Scientist: The target is a DUF3617 domain-containing protein from Sulfuricellaceae.

Its sequence is: MKKLLLLPALFAVSQAYAEPNMQDGMWEITSKTEIQGLPPGSMPPNMTHTMKQCMTKQEAVPREQVKNPNCKMINTKVDGNTVTWNMQCRNPDGTVDSSGRITYSGTTFSGESRVNSTGGGMKMNMVQKMSGRRIGDCKK

The starting minibinder, 65 residues long, is: MSFFLRIIIKDVKESIDDLEEALKEESSLSSKKSSKEKIKEIERTKRYLNFFEKFYKLLNKIFFN

Predicted complex (target, then binder):
Amino acid sequence: MKKLLLLPALFAVSQAYAEPNMQDGMWEITSKTEIQGLPPGSMPPNMTHTMKQCMTKQEAVPREQVKNPNCKMINTKVDGNTVTWNMQCRNPDGTVDSSGRITYSGTTFSGESRVNSTGGGMKMNMVQKMSGRRIGDCKK
Amino acid sequence: MSFFLRIIIKDVKESIDDLEEALKEESSLSSKKSSKEKIKEIERTKRYLNFFEKFYKLLNKIFFN
């Protein structure tokens, strides 16, 4: 008990990671994306997509390096309900770097991300503005 | 996988689907556009599709192994 409380208190403080105020559930998400690095010519349209995703609190804070050896989270920070990140991923085929910020408000969120990618003879900069709302429980 | 990555990957896939749909519509004879205008639009759509497919392939290789 003492050993476990001291170590798990340190581990429990480590396990009690700050989690933003975000409710698990089915979320309706709208993203608006601008892309640079497309072939020269006419300007591509801004892309807007609405999607539904089942989300959990564990997904709210990026932890890519836990499951993916290609990736590192450099400066992930949780400040109240605002999550910021800097992710660097690379393998022999190329690189994907991302930075961004999401602010959660229980049943809503808003945020912005930037992705810089190279590989396969292409270079892309992507800026994405995102918002979402919880619309119900996830179906089994 | 983190939430922001799921959005990015799905957004790229939906963009590919949109471009494939646009290519089908541009290739249709139901349009009354000139042959030159159709050719320009088709070539542009194919270039964008190729670009997004390369990006999607890289994302899959990095994140889905």

Where does it sit?

Colleague: Its two helices lie against a face of beta strands rich in methionine and other hydrophobic residues, with polar patches and bordering loops. None of these binders has been made or assayed, so structures and binding effects alike are predictions.

Scientist: What happens with L5F and K61G in the binder?

Colleague: Predicted affinity is lower than at the start. In the first helix, Phe5 keeps leucine's contact with target Met87 but loses Glu64. In the second, Gly61 gives up lysine's salt bridge to target Asp93, and glycine may also loosen the helix. Either change could be responsible.

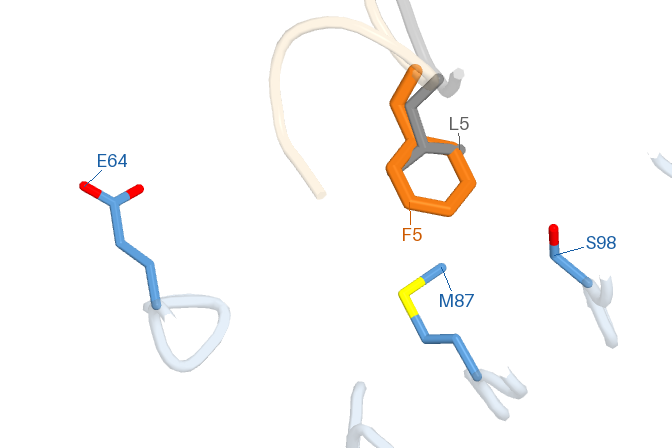
L5F near target Glu64, Met87 and Ser98, with the old side chain gray, the new one orange and target residues blue. Each close-up shows one of several predicted models, with close polar atoms joined by dashes; the description keeps to bonds found in a majority of the models.

Scientist: And I8L with E14F?

Colleague: The pair is predicted to be beneficial, and becomes the running best. Both sit in the first helix. Leu8 retains isoleucine's contact with target Val115 and adds Met126 and Gln128. Phe14 lies against target His49, as glutamate does, and also reaches Met51. Fuller coverage of those methionines may explain the gain.

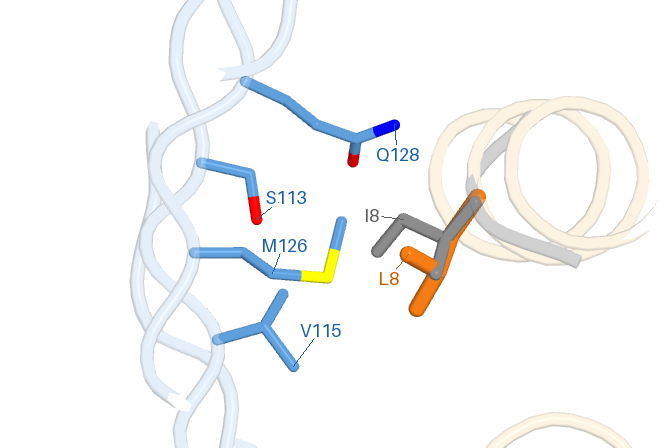
I8L among target Ser113, Val115, Met126 and Gln128.

Scientist: How do F4K and L8T fare?

Colleague: Predicted affinity is much lower. Binder Phe4 nestles among target Pro62, Trp85, Met87 and Ser98, whereas lysine meets Trp85 and Ile102. Thr8 hydrogen-bonds to target Gln128 but leaves Val115. The binder shifts, losing hydrogen bonds to target Glu59 and Glu64. Polar groups probably suit these largely greasy sites poorly.

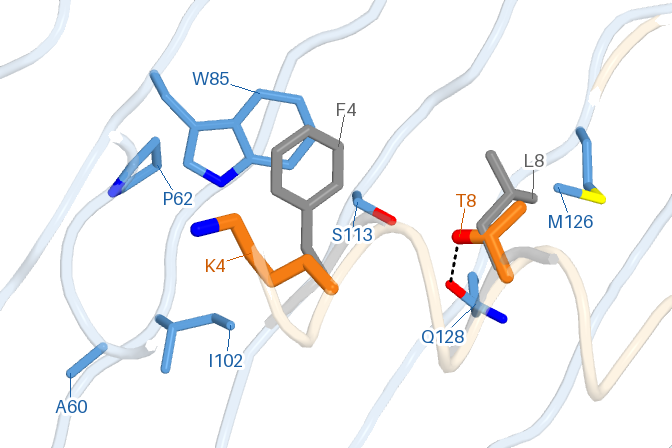
F4K and L8T with target Pro62, Trp85, Ile102, Met126 and Gln128.

Scientist: What about D11E and F55M?

Colleague: They are predicted to be deleterious. The longer Glu11 keeps aspartate's hydrogen bonds to target Thr33 and His49, but not those to Ser31 and Gln128. In the second helix, Met55 still touches target Ser117 and Met126, while the ring's contacts with Met122 and Met124 disappear.

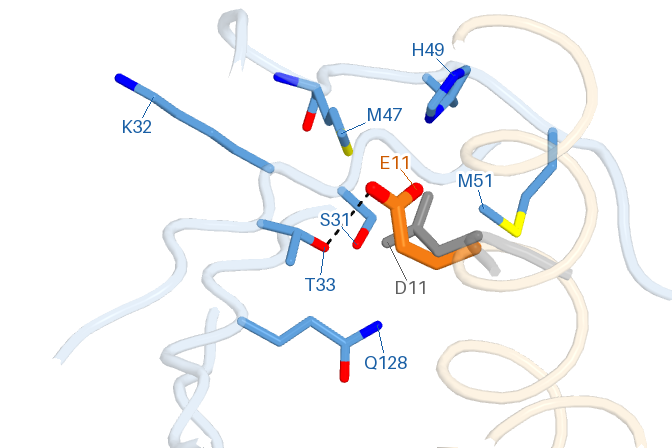
D11E beside target Ser31, Thr33, His49 and Gln128.

Scientist: Suppose the changes are K54I and K61Y.

Colleague: Then predicted affinity is far lower. Binder Lys54 hydrogen-bonds to the backbone of target Gly120 and rests on Met122, while Lys61 pairs with target Asp93. Neither replacement holds a lasting contact. Long, charged side chains may be better at reaching these polar loop sites.

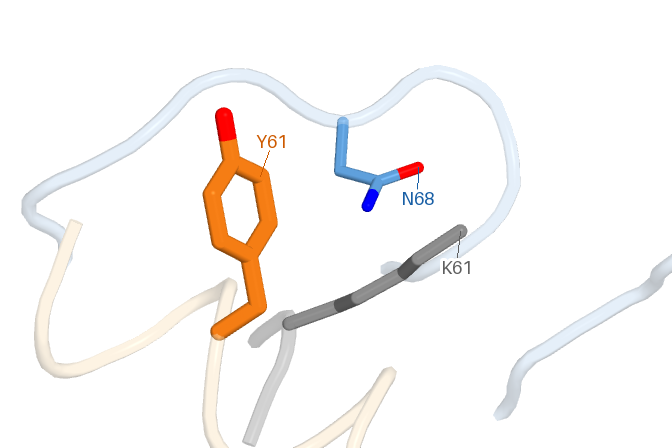
K61Y near target Asn68, with the old binder overlaid on the new pose.

Scientist: What do L5A and F55A do?

Colleague: Predicted affinity is lower than for the running best. Ala5 loses leucine's hold on target Glu64 and Met87. Ala55 only grazes target Val96 and Ser117, leaving the methionines that phenylalanine covers. The binder also shifts, plausibly because both helices lose hydrophobic support.

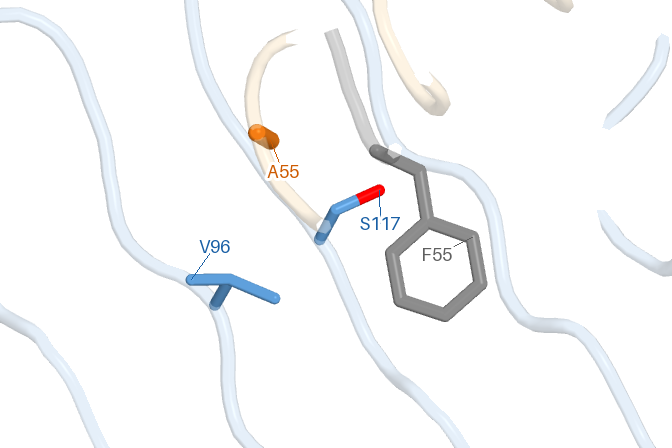
F55A near target Val96 and Ser117, with the old binder superimposed on the new pose.

Scientist: And L8A together with L58R?

Colleague: That combination is predicted to be deleterious. Ala8 keeps only target Met126 from leucine's partners. In the second helix, Arg58 forms a salt bridge with target Asp93, replacing leucine's fit against Asp93, Gly94 and Val96. The pose moves, and the new charge pair apparently cannot offset the lost packing.

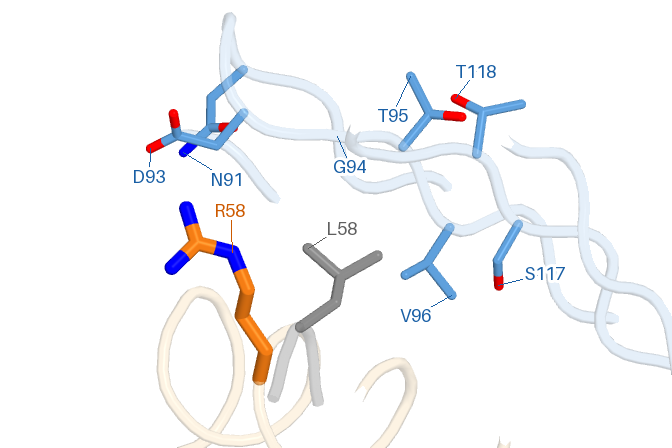
L58R beside target Asp93, Gly94 and Val96.

Scientist: What comes of D11T and Y48V?

Colleague: Predicted affinity is higher, so both join I8L and E14F in the running best. Of aspartate's hydrogen bonds, Thr11 keeps only that to target Gln128. In the second helix, Tyr48 rests on target Leu38 and Pro45, which valine merely brushes. Binder Phe52 gains Pro45, but the contacts do not readily explain the result. One possibility is that threonine costs less to bury than a charged aspartate.

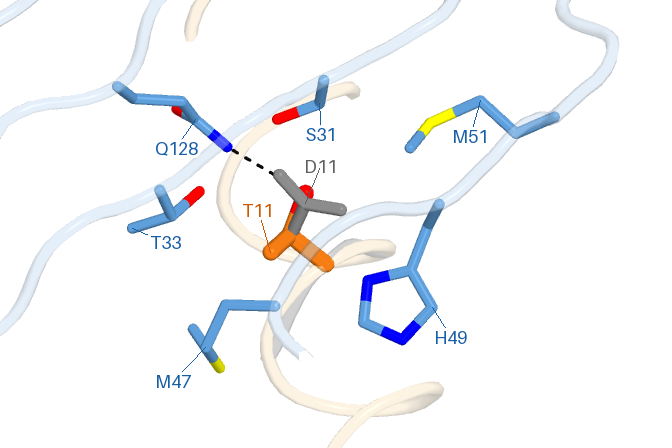
D11T among target Ser31, Thr33, His49 and Gln128.

Scientist: How about F3W and L5I?

Colleague: The pair is predicted to be neutral and is not carried forward. Early in the first helix, Trp3 keeps phenylalanine's contacts with target Ile29, Met55 and Phe109, adds Ile102 and Met130, and hydrogen-bonds to Tyr104. However, its backbone bond to Glu59 goes, and Ile5 keeps target Met87 while losing Glu64. Gains and losses may cancel.

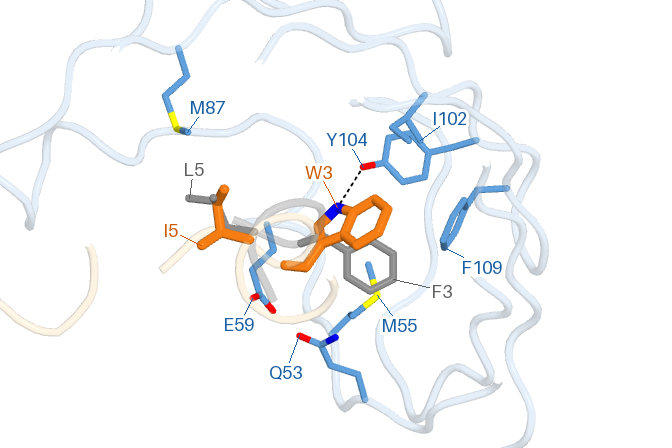
F3W and L5I with target Met55, Glu59, Met87, Tyr104 and Phe109.

Scientist: What is the effect of L8K and F55Y?

Colleague: They are predicted to be strongly deleterious. Lys8 trades target Val115 and Met126 for a hydrogen bond to Ser113. With the binder displaced, Tyr55 leaves target Ser117, Met124 and Met126 for Cys89 and Val96, and bonds to Ser98. The added polar groups find partners, perhaps at the expense of the hydrophobic fit.

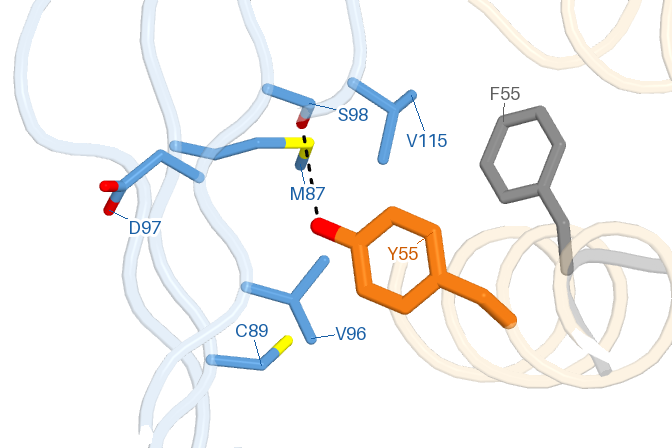
F55Y near target Cys89, Val96 and Ser98, with the old binder overlaid on the new pose.

Scientist: And I7V with F51R?

Colleague: Predicted affinity is much lower. In the first helix, Val7 keeps isoleucine's target partners, Ile29, Met51 and Met130. In the second, Phe51 spans target Gly37, Leu38, Pro39, Met122 and Met124, but arginine retains only Met124, and the pose shifts. That suggests the missing ring matters, although valine may contribute.

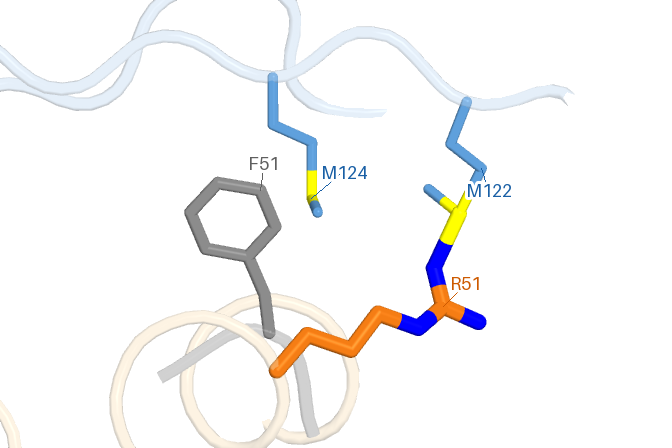
F51R beside target Met122 and Met124, with the old binder superimposed on the new pose.

Scientist: Where do F3I and L58A lead?

Colleague: To lower predicted affinity. Ile3 preserves the backbone bond to target Glu59 and contacts with Ile29 and Met55, but misses Gln53, Tyr104 and Phe109. Ala58 leaves the target patch around Val96 and just skims Asn91, while binder Lys61 loses its salt bridge. Both replacements may be too small.

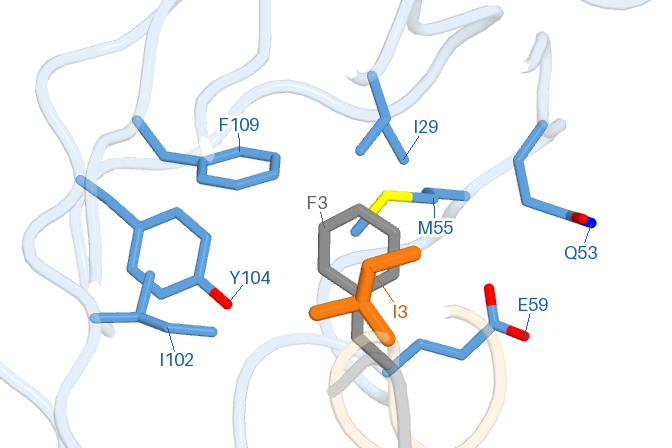
F3I among target Ile29, Met55, Tyr104 and Phe109.

Scientist: What about M1K and F55L?

Colleague: This design's predicted affinity is far lower. At the binder's N-terminus, lysine, like methionine, hardly meets target Glu59 and Glu64. Leu55 keeps target Met124 but loses Ser117 and Met126, and binder Leu8 loses Met126 too. Position 55 seems the likelier cause, suggesting that hydrophobicity alone is insufficient there.

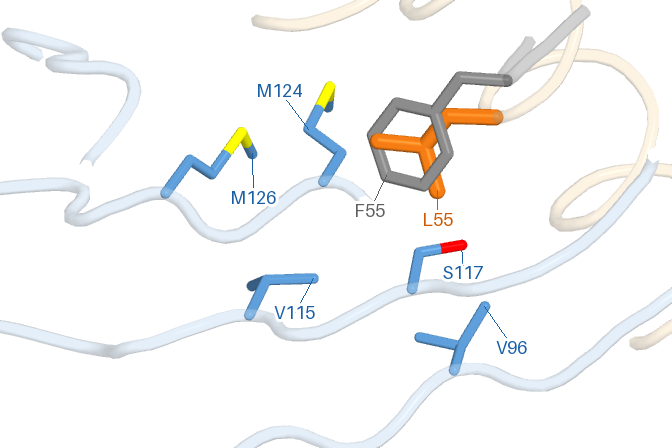
F55L beside target Ser117, Met124 and Met126.

Scientist: How does the design with F52V and F63Q compare?

Colleague: Those changes are predicted to be highly deleterious. Binder Phe52 lies against target Ile35, Pro45 and Met47, while Phe63, near the second helix's end, covers target Cys71, Met87 and Cys89. Their replacements make only glancing contacts, probably leaving both hydrophobic patches poorly covered.

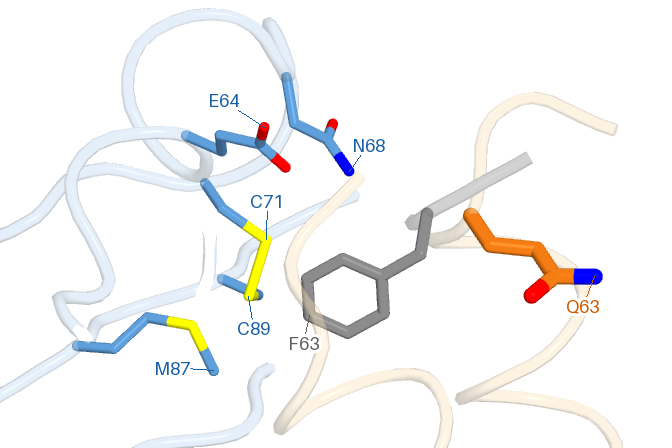
F63Q near target Asn68, Cys71, Met87 and Cys89.

Scientist: And F3A with F4V?

Colleague: Predicted affinity is lower. Ala3 keeps target Met55 and the backbone bond to Glu59, and its backbone also bonds to Gln53, but Ile29, Tyr104 and Phe109 are lost. Val4 retains only target Trp85. Backbone bonding apparently cannot stand in for the rings' bulk.

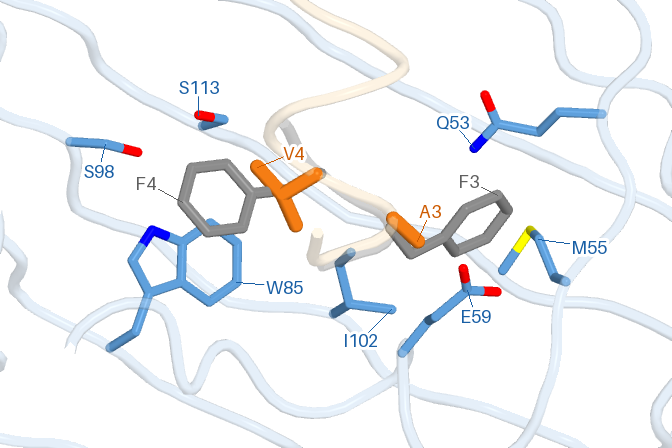
F3A and F4V with target Gln53, Met55, Glu59 and Trp85.

Scientist: What if L5F is paired with K54A?

Colleague: That is predicted to be deleterious. Phe5 keeps target Glu64 and Met87 and adds Ser98, but binder Phe4 loses Met87 and Ser98, so the neighbouring rings may compete. Position 54 is peripheral here, with lysine grazing target Gly120 and alanine grazing Met122.

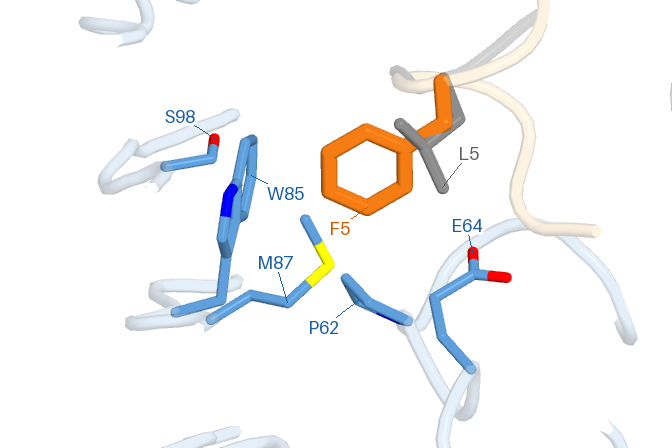
L5F among target Glu64, Trp85, Met87 and Ser98.

Scientist: What follows from I7R and D18E?

Colleague: Predicted affinity comes out lower. Arg7 meets target Ile29, Met51 and Met130 just as isoleucine does, but placing a charge among them is probably costly. Farther along the first helix, Glu18 loses aspartate's hydrogen bond to target His49.

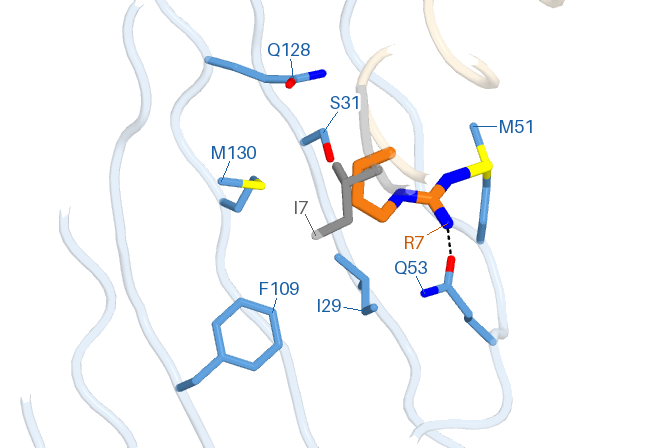
I7R beside target Ile29, Met51 and Met130.

Scientist: And M1Y with I7W?

Colleague: Predicted affinity is much lower. Tyr1, like methionine, scarcely engages the target. Trp7 keeps isoleucine's partners and adds target Ser31, yet binder Phe3 loses target Phe109 and its backbone bond to Glu59. The bulky indole may disturb the fit nearby.

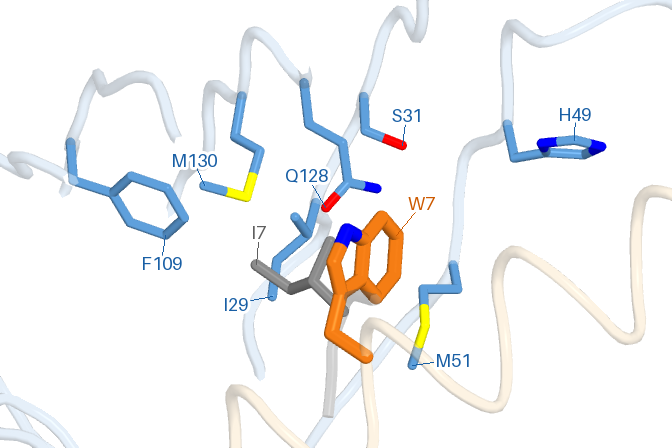
I7W among target Ile29, Ser31, Met51 and Met130.

Scientist: Which design is best overall?

Colleague: The one carrying I8L, D11T, E14F and Y48V. Its predicted affinity is much higher than the starting design's, and its interface is modelled with confidence.

Its sequence is: MSFFLRILIKTVKFSIDDLEEALKEESSLSSKKSSKEKIKEIERTKRVLNFFEKFYKLLNKIFFN

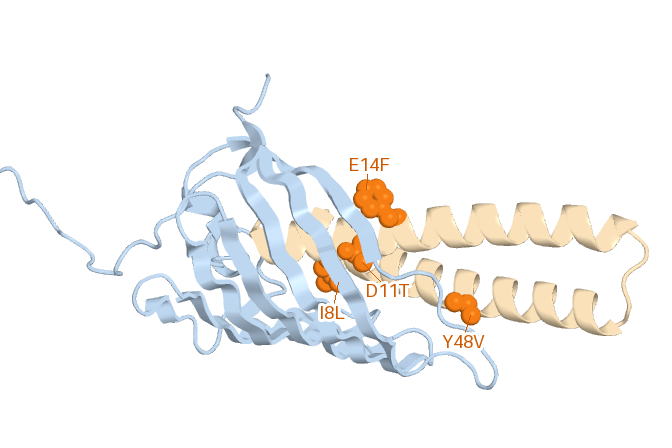
The whole final complex, with the target pale blue, the binder pale orange and the side chains changed by I8L, D11T, E14F and Y48V as orange spheres.

Scientist: So what does this target want from a binder?

Colleague: The predictions favor broad hydrophobic coverage from both helices, though paired changes make each position's preference an inference. On the binder's first helix, that means a large aromatic at position 3 against target Ile29 and Phe109, phenylalanine at 4 against Trp85, and medium aliphatic side chains at 5, 7 and 8, with leucine at 8 reaching Val115 and Met126. Small, neutral Thr11 suits the polar patch at target Gln128, and Phe14 covers target His49 and Met51.

On the second helix, they favor phenylalanines at 51, 52, 55 and 63 over the target's methionine-rich patches, and leucine at 58 against Val96, while position 48 can be small. Around the rim, the favored design keeps polar links from binder Ser2, Asp18 and Lys61 to target Glu64, His49 and Asp93, respectively, along with the backbone bond from binder Phe3 to target Glu59.

The predictions argue against charges at binder positions 4, 7, 8, 51 and 58, bulky rings at 5 and 7, and shrinking the phenylalanines at 3, 4, 52, 55 or 63. At 55, even designs with tyrosine, leucine or methionine have lower predicted affinity, so shape appears to matter alongside hydrophobicity.